Point mutations in a minibinder against a Winslowiella DUF7480 domain-containing protein

The target is a DUF7480 domain-containing protein from Winslowiella, and the sequence shown may be only one domain of it.

Target sequence: MMKSSILLLLVFILAGCESADPRPKIFPANVFTLNDHVCVLVPAAEGEFLLSVEINGTGSEERLRKVFIHNKPIYLSSQRCVPLFGYQFESGRAYGVSVQAVTQENQQNNTAGRIYTVSFSLWKDQSNKLQVAIQ

Starting minibinder, 93 residues: RQQQQRLLRRLIRQLQRQGHRDMVQMIQQMMQLLQQQRQRSSSRSSSRRSQFQRRLFRAAQRFLQRQQRQNPNFQRLIRQIIRVLRRLQRRRR

Co-folded model of the target and the binder:
């Protein structure tokens, strides 16, 4: 009888943990060209700052992955390009960019922030101008 | 499968002779993504990497579809390339 009660408590505890999802919610980011440079915009909420940036491209050995755990906060803005730390985009490739953002409330409460993602292709048109298309 | 890859290489060389550098690069990168999928495991980390690779493949595929519309002189060639890439993406017997 006591063994059955312990088993029920363990099942209840496991069910409770699985009902809470600590993963950050995923939102779309935007991308466009600005003076032949790639600009990524995220619809950042007030007080969101950068936790990580990841960039992967087709056929490129140059991958960016930066995490900002103990740094001075880099605040995000919906009016300003996300800093991409000098990553060199090349025409003729497809890219994925992932930006993880948190607030101080998220960190104080140990709650998940947001991930902003976009996939896009880059190419040069007949006028040698850089073009971008979102997936 | 080997027959499809030989056909794809022949079609790529036709595009290279005509100076479509970004299109050739994109097609070659799509082939690399398909080869990387052979090493995929069912682990959680592998699943997230596979999801990103599928998104990149779709972005490259849509780029080719745009080039097909914008380049009527090569529309048939680009259509054949897309068709072969889709066959290679499917793991059929």
């Amino acid at each position: 009888m006591m063994k059955s009660s312990i088993l029920l408590l363990l099942v209840f505890i496991l069910a409770g943990c699985e009902s809470a999802d600590p993963r950050p919610k995923i939102f779309p980011a935007n991308v466009f060209t600005l003076n032949d440079h790639v600009c990524v915009l995220v619809p950042a909420a007030e007080g969101e700052f950068l936790l990580s940036v990841e960039i992967n491209g087709t056929g490129s050995e140059e991958r960016l992955r930066k995490v900002f755990i103990h740094n001075k906060p880099i605040y995000l803005s919906s009016q300003r390009c996300v800093p991409l730390f000098g990553y060199q985009f090349e025409s003729g490739r497809a890219y994925g960019v992932s930006v993880q953002a948190v607030t101080q409330e998220n960190q104080q409460n140990n709650t998940a922030g947001r991930i902003y993602t976009v996939s896009f292709s880059l190419w040069k048109d007949q006028s040698n101008k850089l073009q971008v298309a979102i997936q | 499968r080997q027959q499809q890859q030989r056909l794809l290489r022949r079609l790529i060389r036709q595009l290279q002779r005509q100076g479509h550098r970004d299109m050739v690069q994109m097609i070659q990168q799509m082939m690399q993504l398909l080869q990387q999928q052979r090493q995929r495991s069912s682990s959680r980390s592998s699943s997230r990497r596979s999801q990103f690779q599928r998104r990149l493949f779709r972005a490259a595929q849509r780029f080719l579809q745009r080039q097909q519309r914008q380049n009527p002189n090569f529309q048939r060639l680009i259509r054949q390339i897309i068709r072969v890439l889709r066959r290679l993406q499917r793991r059929r017997r």

All structures and effects described here are computational predictions, and none has been measured in an experiment.

Variant 1. Binding-wise, the Leu56Phe variant is predicted to be impaired relative to the starting design. The mutation replaces a branched aliphatic side chain in binder helix 3 with a larger aromatic one. Neither sequence can be placed reliably on the target, so there are no contacts to explain the difference. The starting design serves as the current lead.

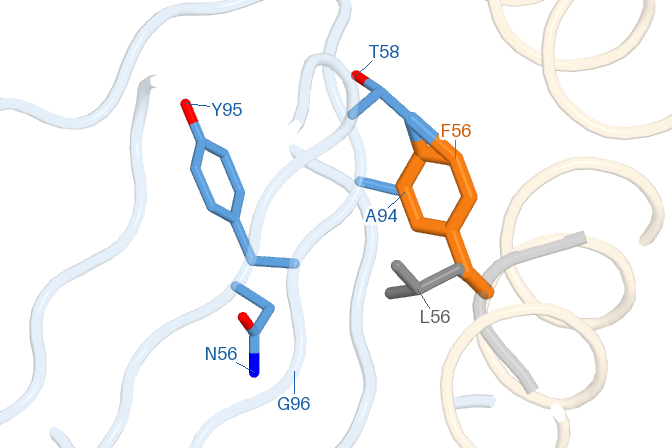
Leu56Phe, with the old side chain in gray, the new one in orange, and target residues Asn56, Thr58, Ala94, Tyr95 and Gly96 in blue. Throughout, dashed lines are the polar contacts of just the one model drawn; the text follows the consensus of the predictions, so the two can differ.

Variant 2. It would seem that Arg58Asn leaves predicted affinity for the target lower. Also in helix 3, it trades a long, positively charged side chain for a short, neutral amide. Asparagine generally suits helices less well than arginine, which may contribute, but the binding mode remains uncertain. Arg58 stays.

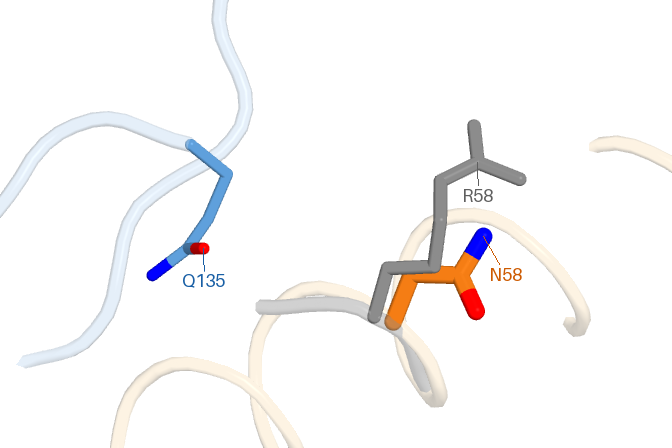
Arg58Asn, shown with target Gln135.

Variant 3. The computed effect of Gln32His on affinity is detrimental. An imidazole ring takes the place of a flexible amide in binder helix 2. With no dependable complex before or after, the loss cannot be traced to a contact, and the mutation is dropped.

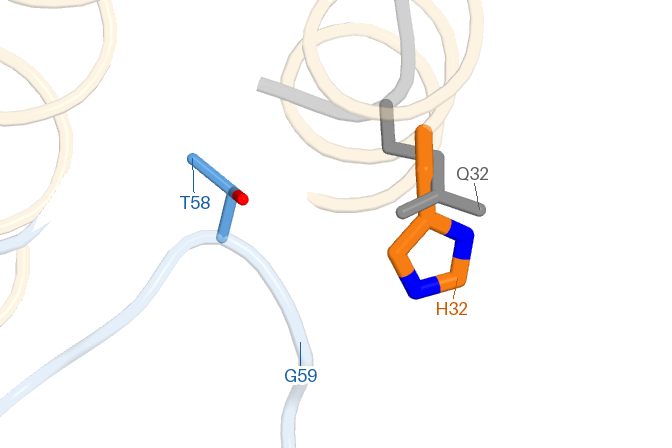
Gln32His, shown with target Thr58 and Gly59.

Variant 4. In predicted binding, the Gln29Glu variant is impaired. Glutamate keeps the shape of this helix 2 side chain but adds a negative charge and gives up the amide's ability to donate hydrogen bonds. The complex is still too uncertain to show whether either change matters. Gln29 is retained.

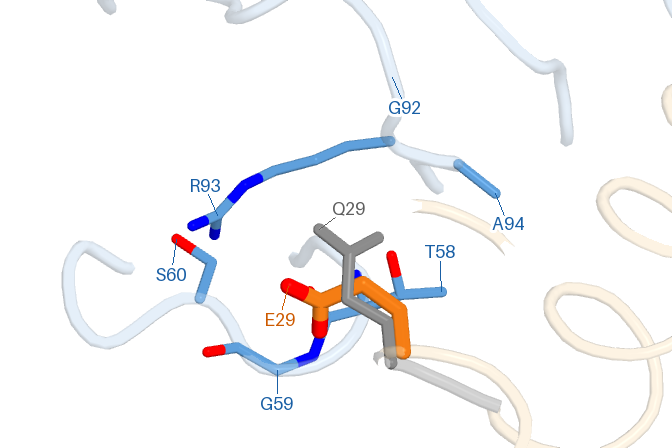
Gln29Glu, shown with target residues including Gly92, Arg93 and Ala94.

Variant 5. Gln25Ile appears to leave modelled affinity lower. It puts a hydrophobic, β-branched residue at a polar position in helix 2. Again no clear binding mode emerges to account for the result, and the starting design remains the current lead.

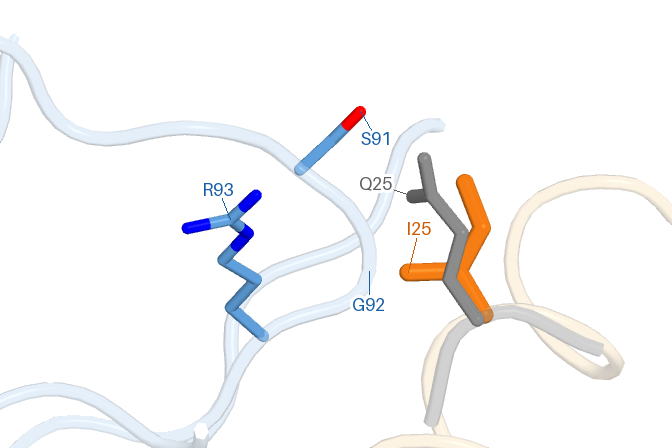
Gln25Ile, shown with target Ser91, Gly92 and Arg93.

Variant 6. The expected effect of Arg55Gly on affinity is beneficial. The binder now takes up a well-defined position on the target, with Gly55 of helix 3 only grazing target Ser119 and Gln135. Since glycine contributes so little itself, the likely explanation is that removing a bulky, charged side chain lets the helix approach the target. This variant becomes the current lead.

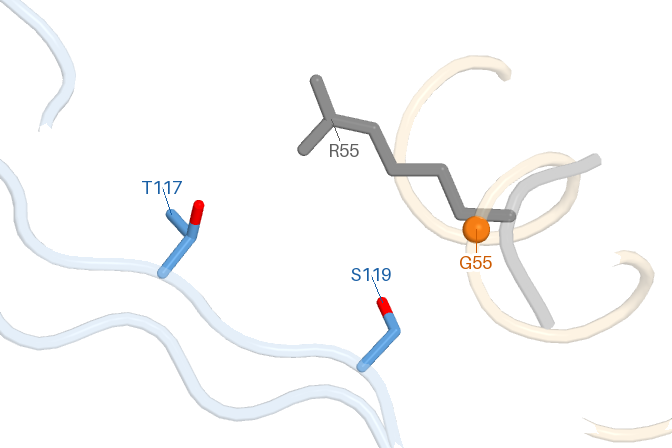
Arg55Gly, shown with target Thr117 and Ser119.

Variant 7. Binding-wise, Leu56Phe, now added to Arg55Gly, is predicted to leave the design severely impaired. In the current lead, binder Leu56 rests against target Thr58, Ala94 and Tyr95; with phenylalanine, the binder no longer docks convincingly. The mutation is unfavorable in both backgrounds, which suggests that a broad, rigid ring fits this site poorly. It is discarded.

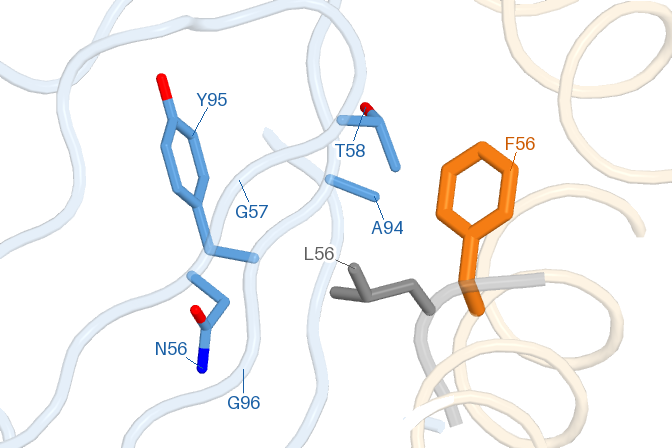
Leu56Phe, shown with target Asn56 to Thr58 and Ala94 to Gly96.

Variant 8. It would seem that Met26Leu leaves computed affinity much lower. Met26, in binder helix 2, lies along target Gly92, Arg93 and Ala94, and the defined binding mode disappears when it is replaced. Both residues are hydrophobic and similar in size, so shape is the probable cause: an unbranched methionine can follow a surface that a forked leucine cannot. Met26 stays.

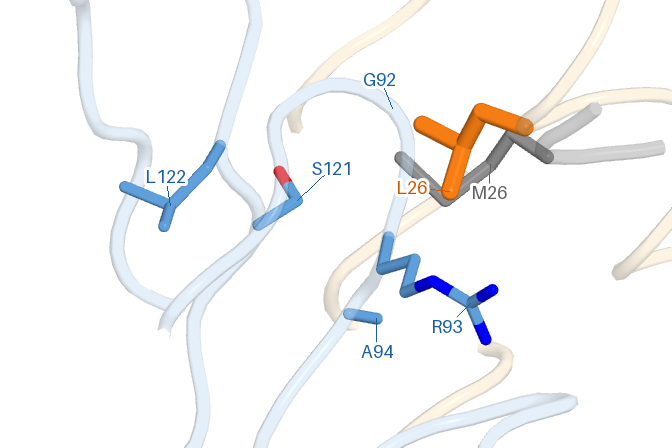
Met26Leu, shown with target Gly92, Arg93, Ala94, Ser121 and Leu122.

Variant 9. For Arg66Ala, the predicted effect on affinity is detrimental. Arg66 of binder helix 3 lies against target Trp123, whereas the alanine variant has no reliable placement. Arginine can cover an indole ring with its aliphatic stem and flat, charged tip, and a methyl group presumably cannot reach far enough to substitute. The current lead is unchanged.

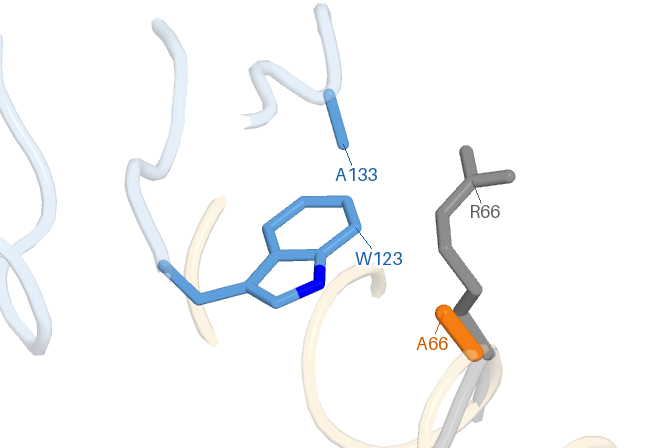
Arg66Ala, shown with target Trp123 and Ala133.

Variant 10. In modelled binding, the Leu56Arg variant is greatly improved. Binder Arg56 keeps leucine's contacts with target Ala94 and Tyr95, gives up Thr58, and extends to Asn56, Gly57 and Gly96. It also hydrogen-bonds to the target backbone at Asn56, Gly57 and Ala94. The site seems to reward a long, flexible donor that can reach backbone carbonyls, something neither leucine nor phenylalanine offers.

The rest of the interface adjusts as well. Binder Asp22 and the main chain of binder Met26 gain hydrogen bonds to the backbone of target Gly92, and Met26 now meets target Ser121. Binder Gln29 loses its bond to that same glycine, and binder Ala59 leaves target Ser119. The variant, carrying Arg55Gly and Leu56Arg, becomes the current lead.

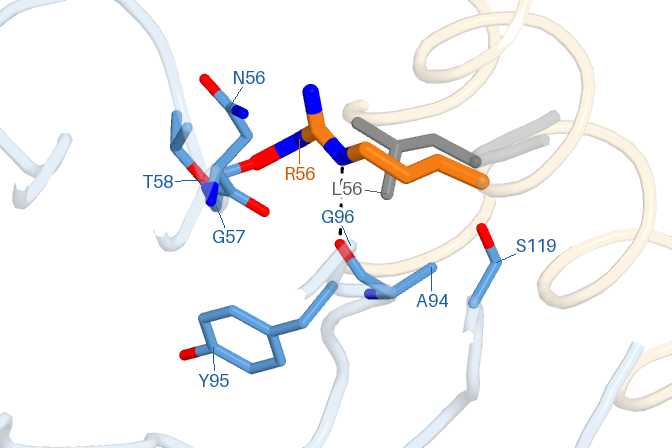
Leu56Arg, shown with target residues including Asn56, Gly57, Thr58, Ala94 and Tyr95.

Variant 11. Together, Asp22Ala and Arg48Leu appear to leave predicted affinity far lower. In the current lead, Asp22 of helix 2 hydrogen-bonds to target Ser91 and to the backbone of Gly92 and Lys124, while also contacting Trp123. Arg48 of helix 3 merely brushes target Ile115. The double mutant has no settled position on the target. Loss of the aspartate's polar network is the more plausible cause, but neither mutation is tested alone. Both are dropped.

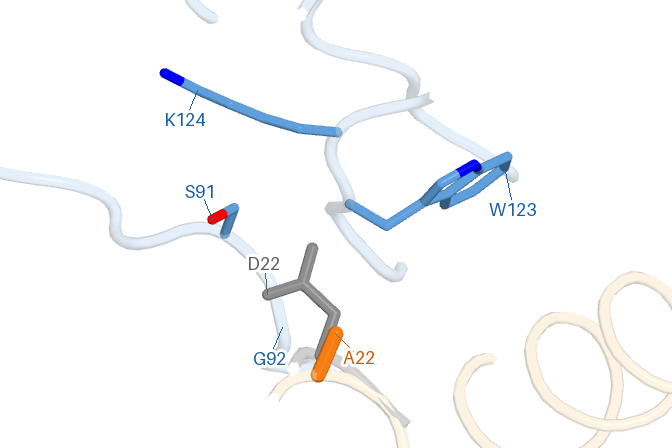
Asp22Ala, shown with target Ser91, Gly92, Trp123 and Lys124.

Variant 12. The modelled effect of Phe63Met on affinity is strongly detrimental. Phe63, in binder helix 3, sits against target Trp123, and with methionine the complex becomes uncertain. Hydrophobicity alone is apparently insufficient here; a flat aromatic ring may complement the indole better than a flexible chain does. The mutation is not kept.

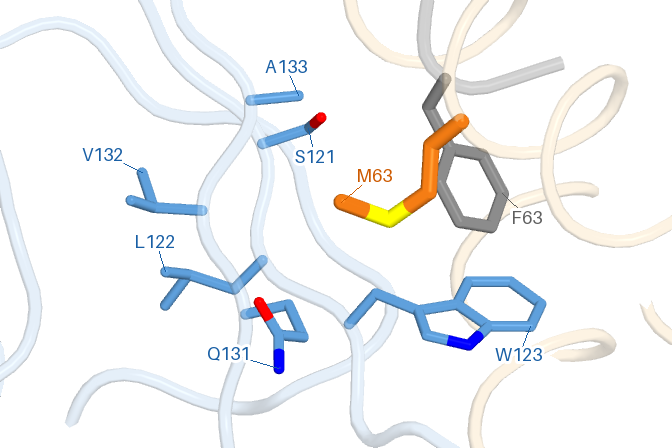
Phe63Met, shown with target residues including Ser121, Trp123 and Ala133.

Variant 13. Binding-wise, the variant combining Gln29Leu and Phe52Tyr is expected to be severely impaired. Gln29 of binder helix 2 contacts target Arg93 and Ala94 and hydrogen-bonds to the Ala94 backbone. Phe52 of helix 3 covers target Gly96, Val97, Ser98 and Thr117, all in β-strands. After the mutations, no credible docking remains. A leucine side chain cannot make the hydrogen bond, and tyrosine's hydroxyl might crowd the strands, but the two effects cannot be separated. Neither mutation is carried forward.

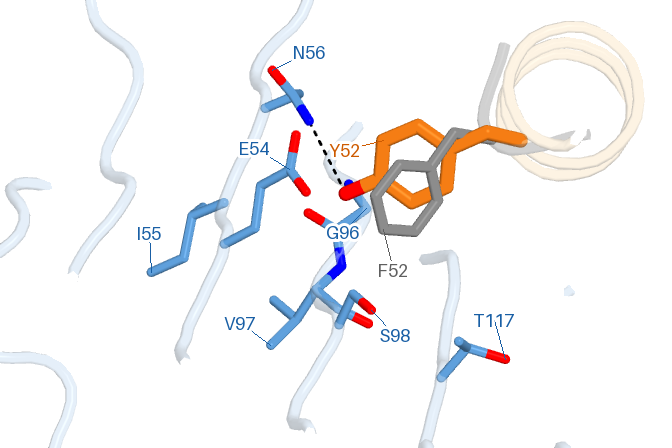
Phe52Tyr, shown with target residues including Gly96, Val97, Ser98 and Thr117.

Variant 14. It would seem that Gln25Ile, repeated in the current lead, leaves computed affinity much lower. Binder Gln25 lies against target Gly92, and the isoleucine variant cannot be positioned with any certainty. The direction agrees with variant 5. A short, branched, nonpolar side chain may be a poor partner for the exposed backbone around this glycine. The current lead stands.

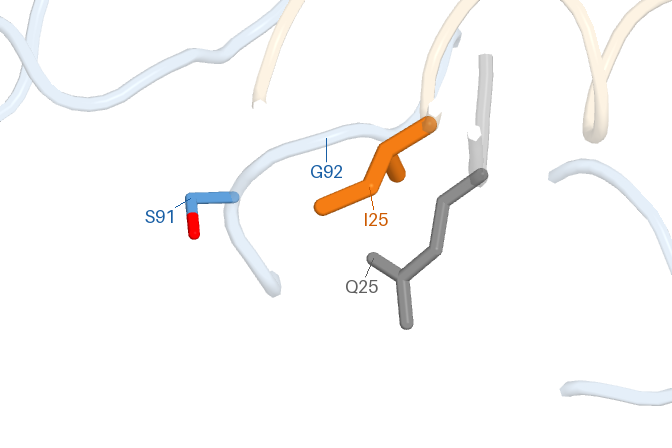
Gln25Ile, shown with target Ser91 and Gly92.

Variant 15. The predicted effect of Gly55Thr on affinity is strongly detrimental. Binder Gly55 only skims target Ser119 and Gln135, yet threonine in its place abolishes the defined binding mode. Arginine at this position also fares worse than glycine, so the simplest inference is that there is little room for a side chain. A residue with almost no contacts can still matter, and Gly55 is retained.

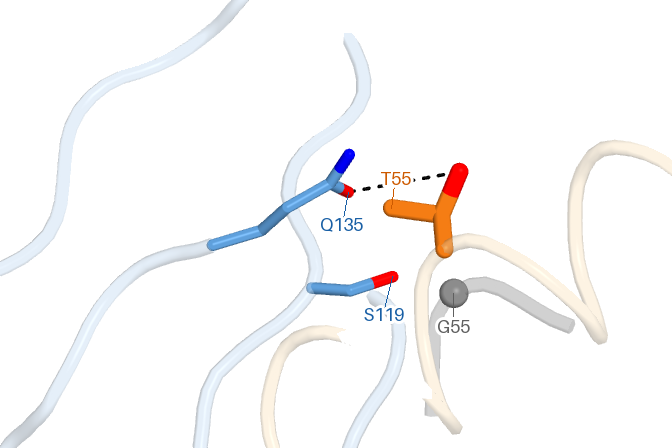
Gly55Thr, shown with target Ser119 and Gln135.

Variant 16. In computed binding, the Phe63Tyr variant is improved. Binder Tyr63 lies against target Trp123 as phenylalanine did, while binder Phe52 loses contact with target Thr117. Taken with the methionine result, this supports a preference for an aromatic ring at position 63. No new hydrogen bond appears, however, so the contacts do not explain tyrosine's advantage. Phe63Tyr joins the current lead.

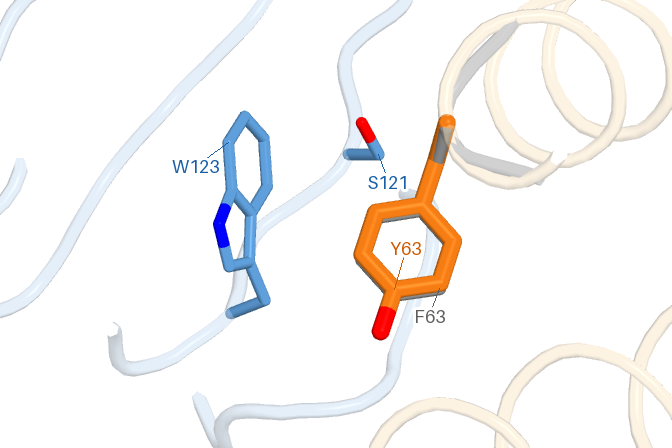
Phe63Tyr, shown with target Ser121 and Trp123.

Variant 17. Met26Val appears to leave expected affinity far lower. Binder Met26 spans target Gly92, Arg93, Ala94 and Ser121, and its main chain hydrogen-bonds to that of Gly92. With valine, the binder has no dependable placement. Valine could in principle make the same main-chain bond, so the problem probably lies in its side chain, which, like leucine's, is branched and has less reach. Met26 stays.

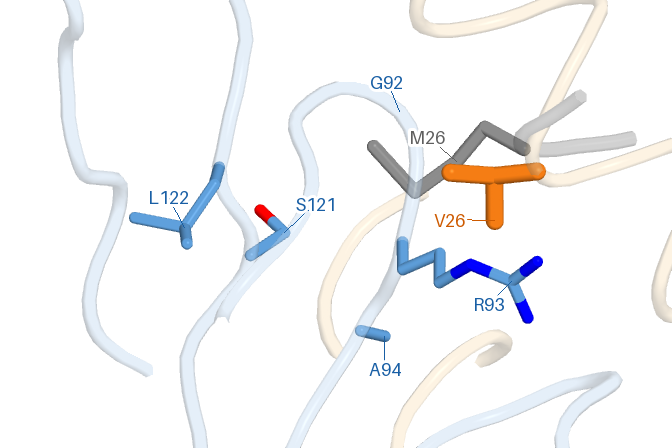
Met26Val, shown with target Gly92, Arg93, Ala94, Ser121 and Leu122.

Variant 18. The joint effect of Gln25Arg and Phe74Leu on affinity is predicted to be beneficial. Binder Arg25 keeps glutamine's contact with target Gly92 and adds a hydrogen bond to the backbone of target Ser91, although it comes near the similarly charged target Arg93. Position 74, in binder helix 4, makes no persistent target contact as either residue. The new bond is a plausible source of the gain and fits isoleucine's poor showing at position 25, but an indirect contribution from Leu74 cannot be excluded. Both mutations are kept.

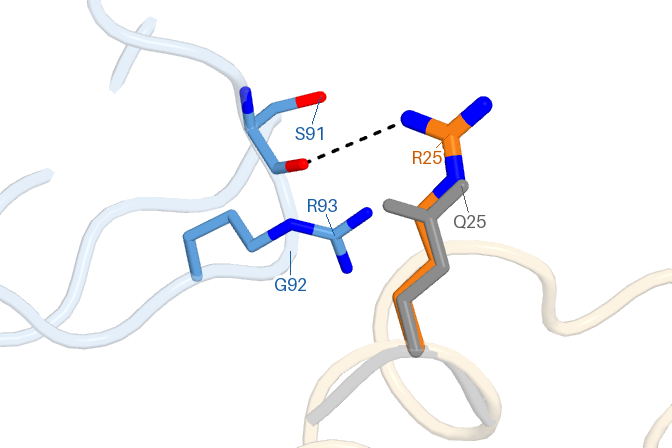
Gln25Arg, shown with target Ser91, Gly92 and Arg93.

The best design overall is variant 18, which carries Gln25Arg, Arg55Gly, Leu56Arg, Phe63Tyr and Phe74Leu. It is predicted to bind far better than the starting design, and its modelled interface is well defined.

Final sequence: RQQQQRLLRRLIRQLQRQGHRDMVRMIQQMMQLLQQQRQRSSSRSSSRRSQFQRGRFRAAQRYLQRQQRQNPNLQRLIRQIIRVLRRLQRRRR

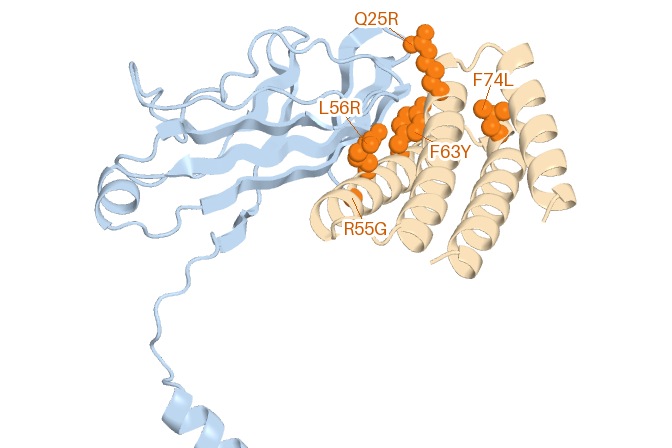
The final complex, with the target in pale blue, the binder in pale orange, and side chains that differ from the start as orange spheres.

Against this target, the predictions favor a binder that uses helices 2 and 3 to pack closely and to hydrogen-bond with exposed backbone. On helix 2, they favor an unbranched methionine at position 26, lying across target Gly92 to Ala94 and Ser121. Polar residues surround it: Asp22 bonds to target Ser91 and the Lys124 backbone, Arg25 to the Ser91 backbone, and Gln29 to the Ala94 backbone. The case for these polar residues is less secure, since it rests largely on double mutants.

On helix 3, the predictions favor glycine at position 55, apparently for clearance, and arginine at 56, which reaches the backbone of target Gly57 and Ala94. Target Trp123 is best served by an aromatic ring at binder position 63, with tyrosine preferred, and by the long side chain of binder Arg66. Binder Phe52 covers target Glu54, Asn56 and Gly96 to Ser98, while binder Arg58, Ala59 and Arg62 gather around target Gln135.

The substitutions to avoid, according to the predictions, are isoleucine at 25, leucine or valine at 26, threonine or arginine at 55, phenylalanine at 56, methionine at 63 and alanine at 66, along with the pairs Asp22Ala with Arg48Leu and Gln29Leu with Phe52Tyr. Further positive charge calls for care, because binder Arg25 and Arg49 already lie close to target Arg93 and Arg63, respectively.